The target was an iron-sulfur cluster assembly accessory protein from Cytophagales, or possibly one domain of it. The site lay mostly along its β-strands, bordered by loops and a stretch of helix.

Target sequence: MFENLHPVTISARAAEEIQKTMKTKNIPAGYGLRVGVKGGGCGGVSLLIGFDKPKNSDLIYTISDIPVLVDKKHTLYVMGKEVDYYEGEDANGFVFVEPINQIPKEPV

Starting minibinder, 72 residues long: GRLNVEIELKNGEIVDVVVDSDADSFEEFWDEVERVAEEFLKKNGNVSVFAALYDEDDEPIFEAMRIRQRKR

This is the structural model for those sequences.
């Protein structure tokens, strides 16, 4: 049963930044945070994050008052990832980590 | 459509880049955003990016945010 499964989660820190962005950039009502993938061939996948309208193929759920959109065909690629917000001297921004027991420091 | 890419440099300077775009999917939109940001990564290292693609009525079609991280 996938009805209670959230393939992607959002950390508290990332949720704060997403909520700020939705207000300051005037994201239209009805939009949600799209988490998806690009690529997927021999070179691997790249994770995407942005705001988009829901589609009929989307799995839709809410975290911290943020509607999250994941195209059902992408769920296996994003399953178990968490959106976090990285703050360092080299970069600031959203990253994907494994929840709970591991924080990968994968080079981009 | 009109693609507006807002790039914030590490020093706080904001640069707006506007280009014409015919992207029809979120993936195509994102590819164009990454292409625009790449020039600033080469010159500046880390940047923060917010982008939006607008239709002829200035209504947003896609919006994205992603830091182009550093480095290797």

The site mixed hydrophobic target residues, such as L48, F51 and F94, with charged ones, such as K25, K38 and D52. All structures and binding outcomes here were predicted in silico by a model, not measured. A script chose the swaps in the binder, and each mutant was built on and compared with the best design so far, called the reference.

The first mutant, A64→K, M65→Y and I67→H, underperformed the starting design in silico. Binder M65 had rested against target T21, F51 and F94, and binder I67 against target G93. The mutant could not be placed reliably, so there were no new contacts to explain the result.

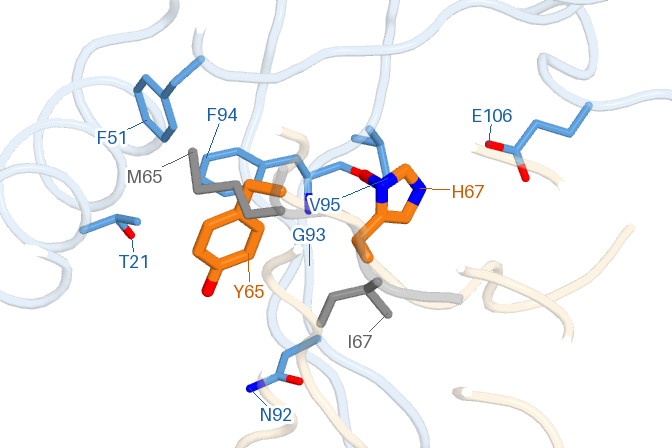
M65→Y and I67→H near target T21, F51, G93 and F94, with old side chains in gray, new ones in orange and target residues in blue. In every panel, a dashed line is a polar contact in that particular model; only those that persist from model to model count as bonds in the text.

With F26→L, F50→L and A64→T, predicted binding stayed about the same, and the reference was unchanged. Binder L26 kept target R34 but lost G50, while binder L50 only grazed target K25. The pose shifted and a backbone hydrogen bond formed to target F94, perhaps offsetting the losses.

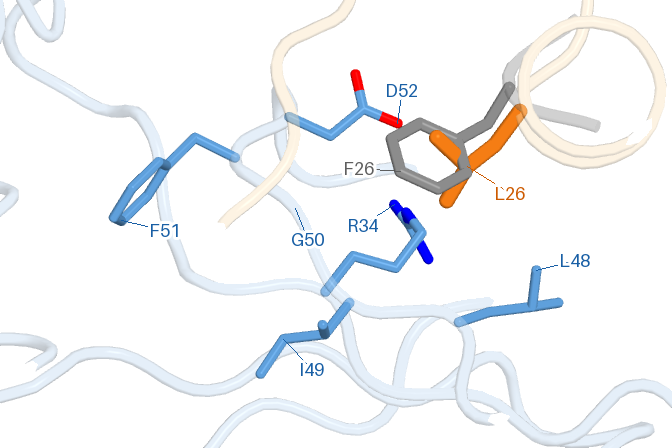
F26→L beside target R34, L48 and G50.

E63→Y and K71→R made the modelled interaction much stronger, and this mutant became the reference. On binder strand 4, E63 had touched target I27 and bonded to the backbone of target F51. Tyrosine kept both contacts and also nestled against target P28, Y31 and F51. A ring plausibly suited this hydrophobic patch better than a carboxylate. Binder position 71 had no lasting contact either way, though the swaps were not tested separately.

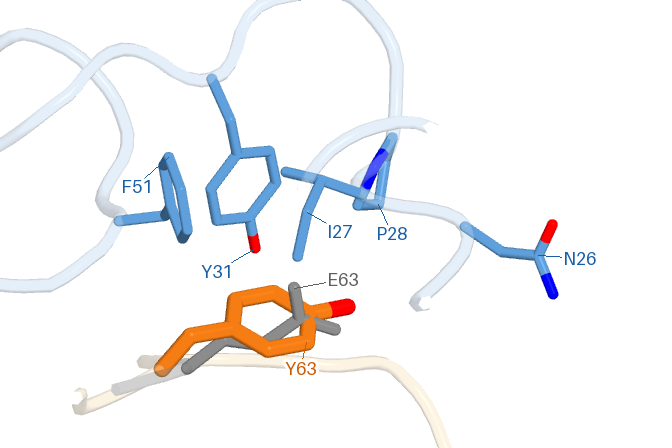
E63→Y among target I27, P28, Y31 and F51.

The mutant with W30→Y, I61→V and I67→A outperformed the reference in silico and replaced it. On binder strand 5, I67 had only brushed target F94, whereas alanine sat against F94 and F96. Nearby, binder R68 gained a backbone hydrogen bond to target F96, and binder Q69 reached target L47, so a smaller side chain may have let the strand settle closer. Binder Y30 still met target L48 but lacked tryptophan's hydrogen bond to target I49.

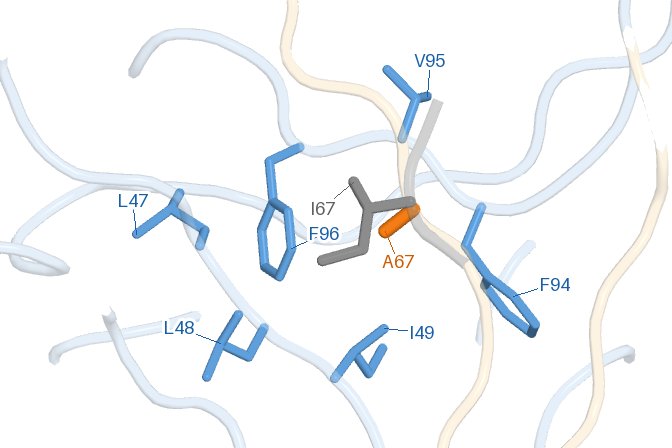
I67→A beside target L47, F94 and F96.

For M65→F, R68→F and R70→L, the predicted effect was negative. Binder F65 added contacts with target T21 and G50, and the other two side chains found target V95. However, binder positions 68 and 70 both lost their backbone hydrogen bonds to target F96. Extra hydrophobic contact apparently did not make up for poorer strand pairing.

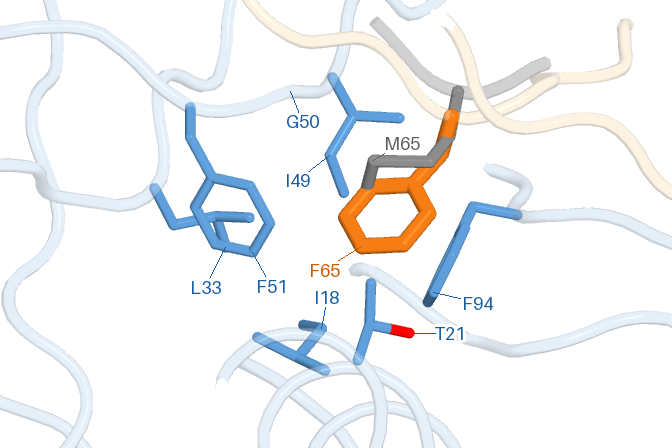
M65→F among target T21, I49, F51 and F94.

N46→K and F50→E gave what was expected to be a much weaker binder. On binder strand 3, F50 had leaned on target T21 and K25, while glutamate offered only a salt bridge to K25. Binder K46 traded target A91 for a salt bridge to target D90, and binder Y63 slipped off target P28 and Y31. The new charge pairs seemed a poor exchange for that packing.

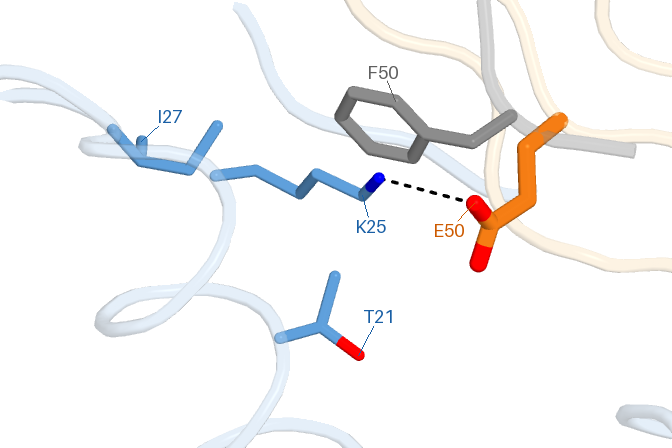
F50→E near target T21, K25 and I27.

The modelled interaction got weaker with E6→Y and Y30→I. Binder E6, on strand 1, had formed a salt bridge with target K25, and tyrosine found no stable partner. On the binder's helix, I30 still touched target L48. The lost charge pair was one likely cause, although removing the ring may also have mattered.

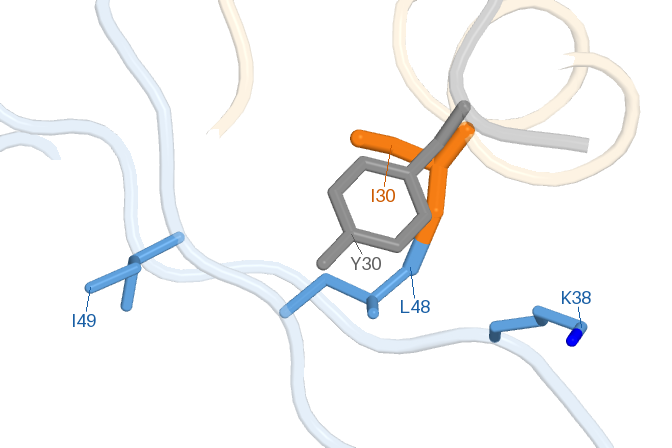
Y30→I beside target K38, L48 and I49.

A mutant carrying F26→H, E34→R and F50→D underperformed by a wide margin in silico. It yielded no trustworthy pose, leaving only the old contacts as clues. Binder E34 had paired with target K38, which arginine would be expected to repel, and two phenylalanines that had lain against the target became polar residues.

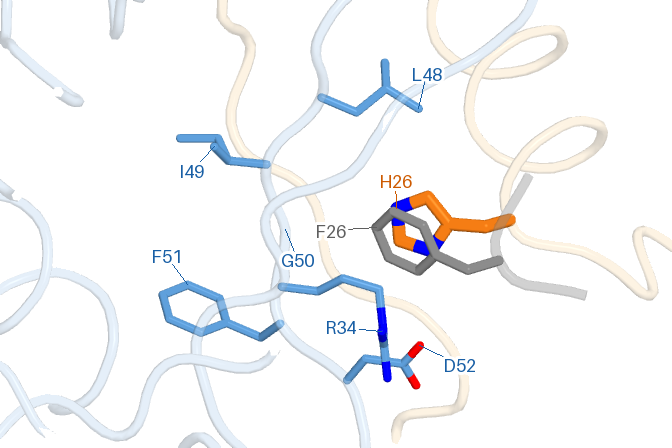
F26→H near target R34, L48 and G50.

The predicted effect of F26→K, E34→A and R70→K was strongly negative. From the binder's helix, F26 had covered target R34, L48 and G50. Lysine there formed a salt bridge with target D52, but sat near the like charges of target R34 and K55. Binder A34 could not pair with target K38, and hydrogen bonds to target Y31 also disappeared. Repulsion and lost contacts probably both contributed.

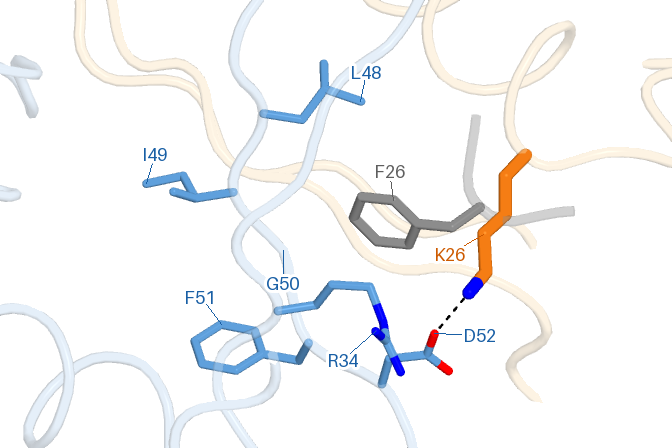
F26→K near target R34, L48 and D52.

With E6→S, M65→N and R72→Y, the design was expected to be a weaker binder. Asparagine at binder position 65 kept the backbone bond to target I49 and the contact with F94, but lost methionine's packing against target I49 and F51. It was probably too short and polar for that surface. Binder S6 also gave up the salt bridge to target K25.

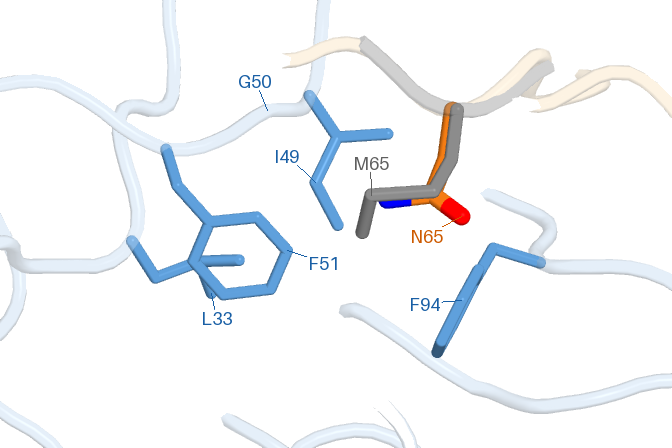
M65→N among target I49, F51 and F94.

E27→I, A67→L and R70→K weakened the modelled interaction. Binder L67 added contact with target I49, and binder I27 with target K38. Yet binder positions 68 and 70 lost their backbone bonds to target F96, and binder Q69 left target L47. This roughly reversed the gains that accompanied I67→A, suggesting that bulk here propped the strand away.

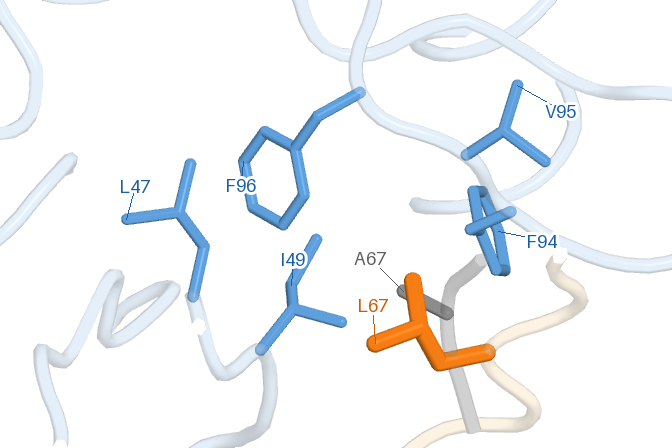
A67→L beside target I49, F94 and F96.

For E8→Q, R68→K and Q69→E, the predicted effect was positive, and all three were carried into a new reference. Binder K68 kept its backbone bonds to target F94 and F96 while reaching Y86, and binder E69 added a hydrogen bond to the backbone of target L47. Binder Q8 stayed off the interface. Elsewhere, binder K10, N46 and S48 gained polar contacts with target D90, Y86 and N92, respectively, so the benefit may have been spread over several links.

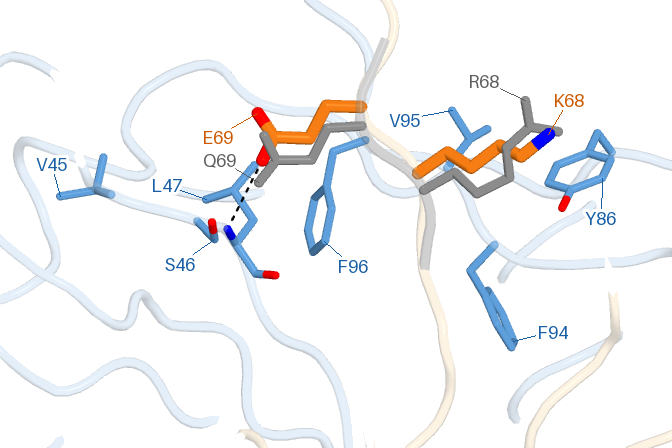
R68→K and Q69→E near target L47, Y86, F94 and F96.

The combination of F26→M and N46→K underperformed in silico. Binder M26 held on to target L48 and G50 but not R34 and D52, perhaps because a flexible chain covered less than a flat ring. Binder K46 lost asparagine's hydrogen bond to target Y86, and the salt bridge to target D90 also went.

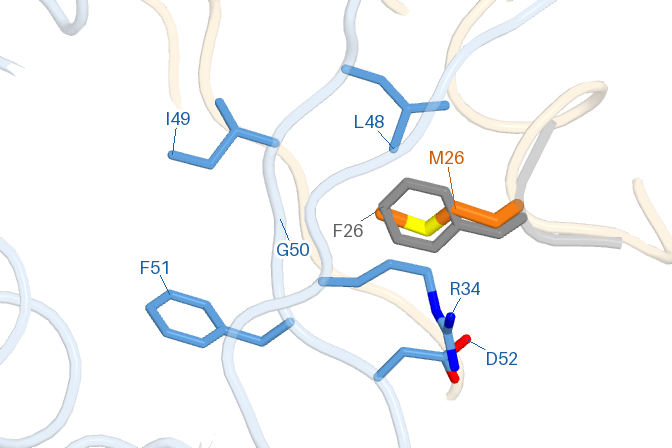
F26→M near target R34, L48, G50 and D52.

After S48→P and V61→I, the modelled interaction was weaker. Binder position 61 kept its backbone bond to target Y31. Proline, which cannot donate a hydrogen bond and generally fits strands poorly, lost serine's bond to the backbone of target N92. Polar links to target D90 and Y86 vanished too, making proline the likelier cause.

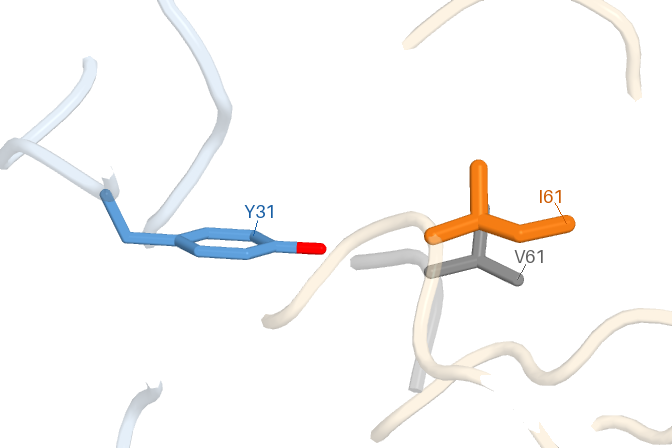
V61→I beside target Y31.

K10→Q, N46→P and R72→K had a negative predicted effect. All three lay in binder loops. Glutamine replaced the salt bridge to target D90 with a hydrogen bond to its backbone, proline lost the bond to target Y86, and lysine lacked arginine's contact with target I100. These peripheral losses may have added up.

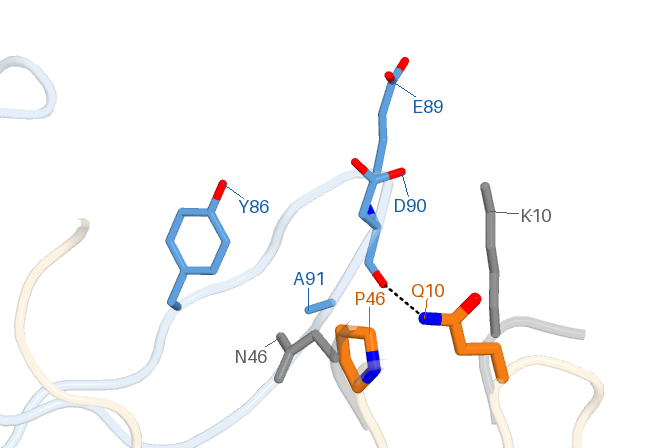
N46→P and K10→Q near target Y86, D90 and A91.

The mutant with A67→G, E69→F and R70→M was expected to be a weaker binder. Glycine lost alanine's snug fit against target F94 and F96, suggesting that a methyl group was useful there. Binder F69 moved to target K81 and F96, giving up the hydrogen bond to target L47, and binder M70 no longer reached target V97.

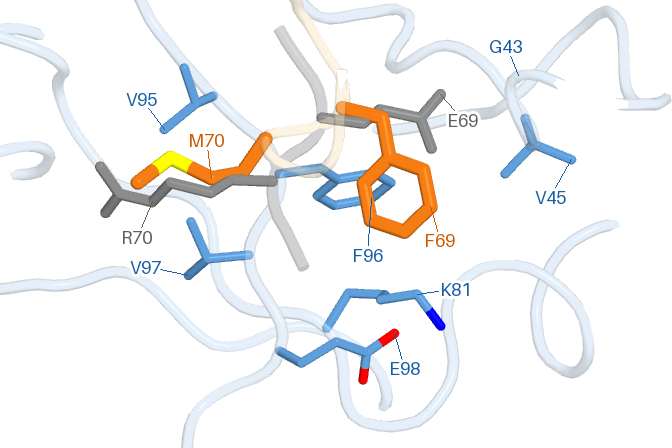
R70→M and E69→F near target K81, V95, F96 and V97.

Together, D31→W, A64→T and M65→F underperformed the reference in silico. Binder W31 still touched target K38 but could not form aspartate's salt bridge. Binder F65 reached target L33 but lost its backbone bond to target I49, although binder T64 gained a bond to that residue. Links to target D90, Y86 and A91 also fell away, possibly outweighing the added packing.

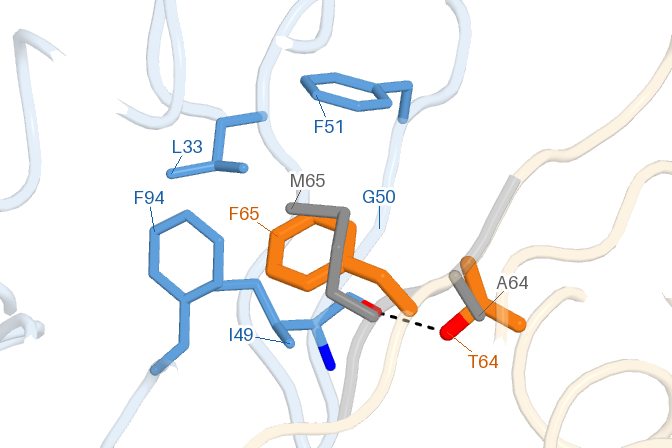
M65→F and A64→T among target L33, I49, F51 and F94.

D31→E, M65→L and A67→E made the modelled interaction much weaker. Binder E67 lost target F94, and neighbouring binder K68 lost its backbone bond to target F96. A larger, charged side chain probably fitted badly beside those rings. Binder E31 lost the salt bridge to target K38 despite keeping its charge, while binder L65 retained most of methionine's contacts.

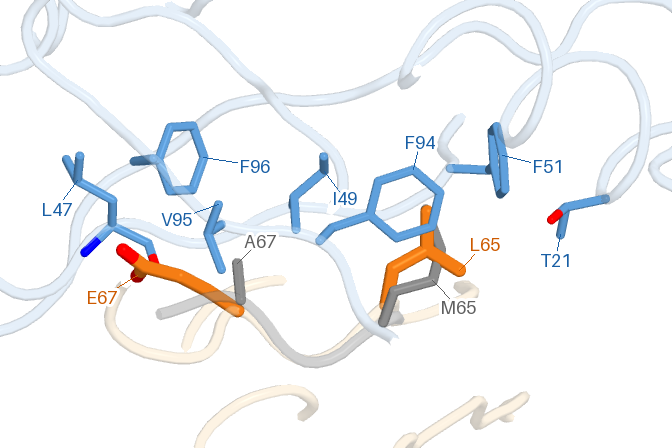
M65→L and A67→E near target I49, F51, F94 and F96.

With E34→N and E69→A, the predicted effect was strongly negative. Binder E34 had paired with target K38, and binder E69 had hydrogen-bonded to the backbone of target L47. Neither replacement kept a lasting contact, which suggested that at least one of these glutamates was an important anchor.

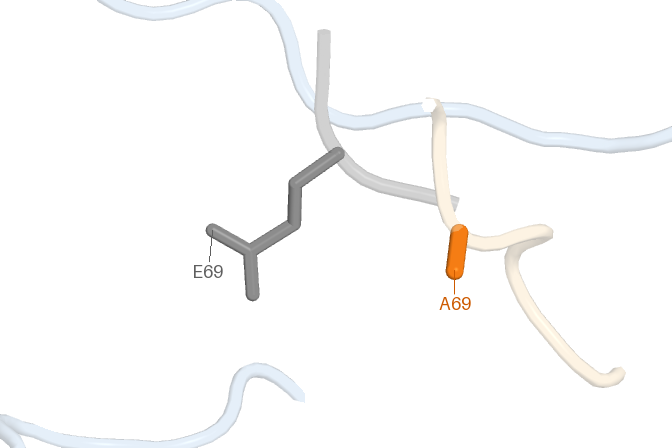
E69→A, with the old binder overlaid on the new pose and no target residue close enough to draw.

The best design overall was the reference that emerged from E8→Q, R68→K and Q69→E. It also carried E63→Y, K71→R, W30→Y, I61→V and I67→A, and it was expected to be a much stronger binder than the start, with a confidently predicted interface.

Final sequence: GRLNVEIQLKNGEIVDVVVDSDADSFEEFYDEVERVAEEFLKKNGNVSVFAALYDEDDEPVFYAMRAKERRR

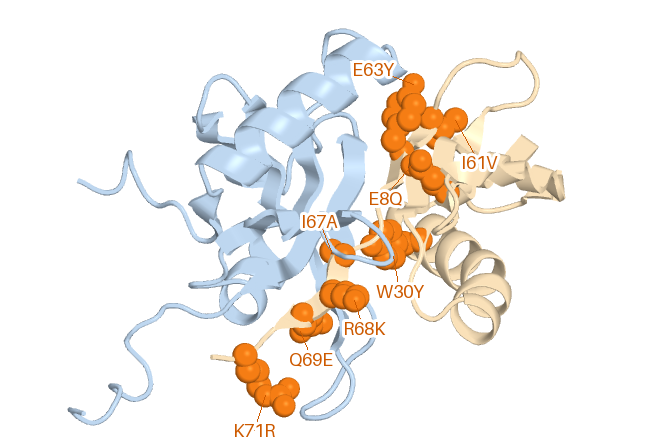
The whole final complex, with the target in pale blue, the binder in pale orange and side chains that differ from the start as orange spheres.

Because swaps always came in groups, the preferences at single positions remained inferences. Overall, the predictions favored a binder whose strands 4 and 5 paired with the target backbone at I49, F51, F94 and F96. Along those binder strands, they favored tyrosine at 63 for the patch around target P28 and Y31, methionine at 65 for target I49, F51 and F94, and a small alanine at 67. Lysine at binder position 68 and glutamate at 69 completed the stretch by reaching target Y86 and L47.

Around that core, the predictions favored hydrophobic side chains at binder positions 26 and 50, with phenylalanine retained and leucine tolerated in one mutant, and a tyrosine at 30. They also favored acids facing the target's lysines, with binder E6 at target K25 and binder D31 and E34 at target K38, plus a polar rim of binder K10, N46 and S48. They argued against charges at binder positions 26 and 50, bulk or glycine at 67, and proline at 46 or 48. Added hydrophobic contact was also disfavored whenever it came at the price of backbone pairing.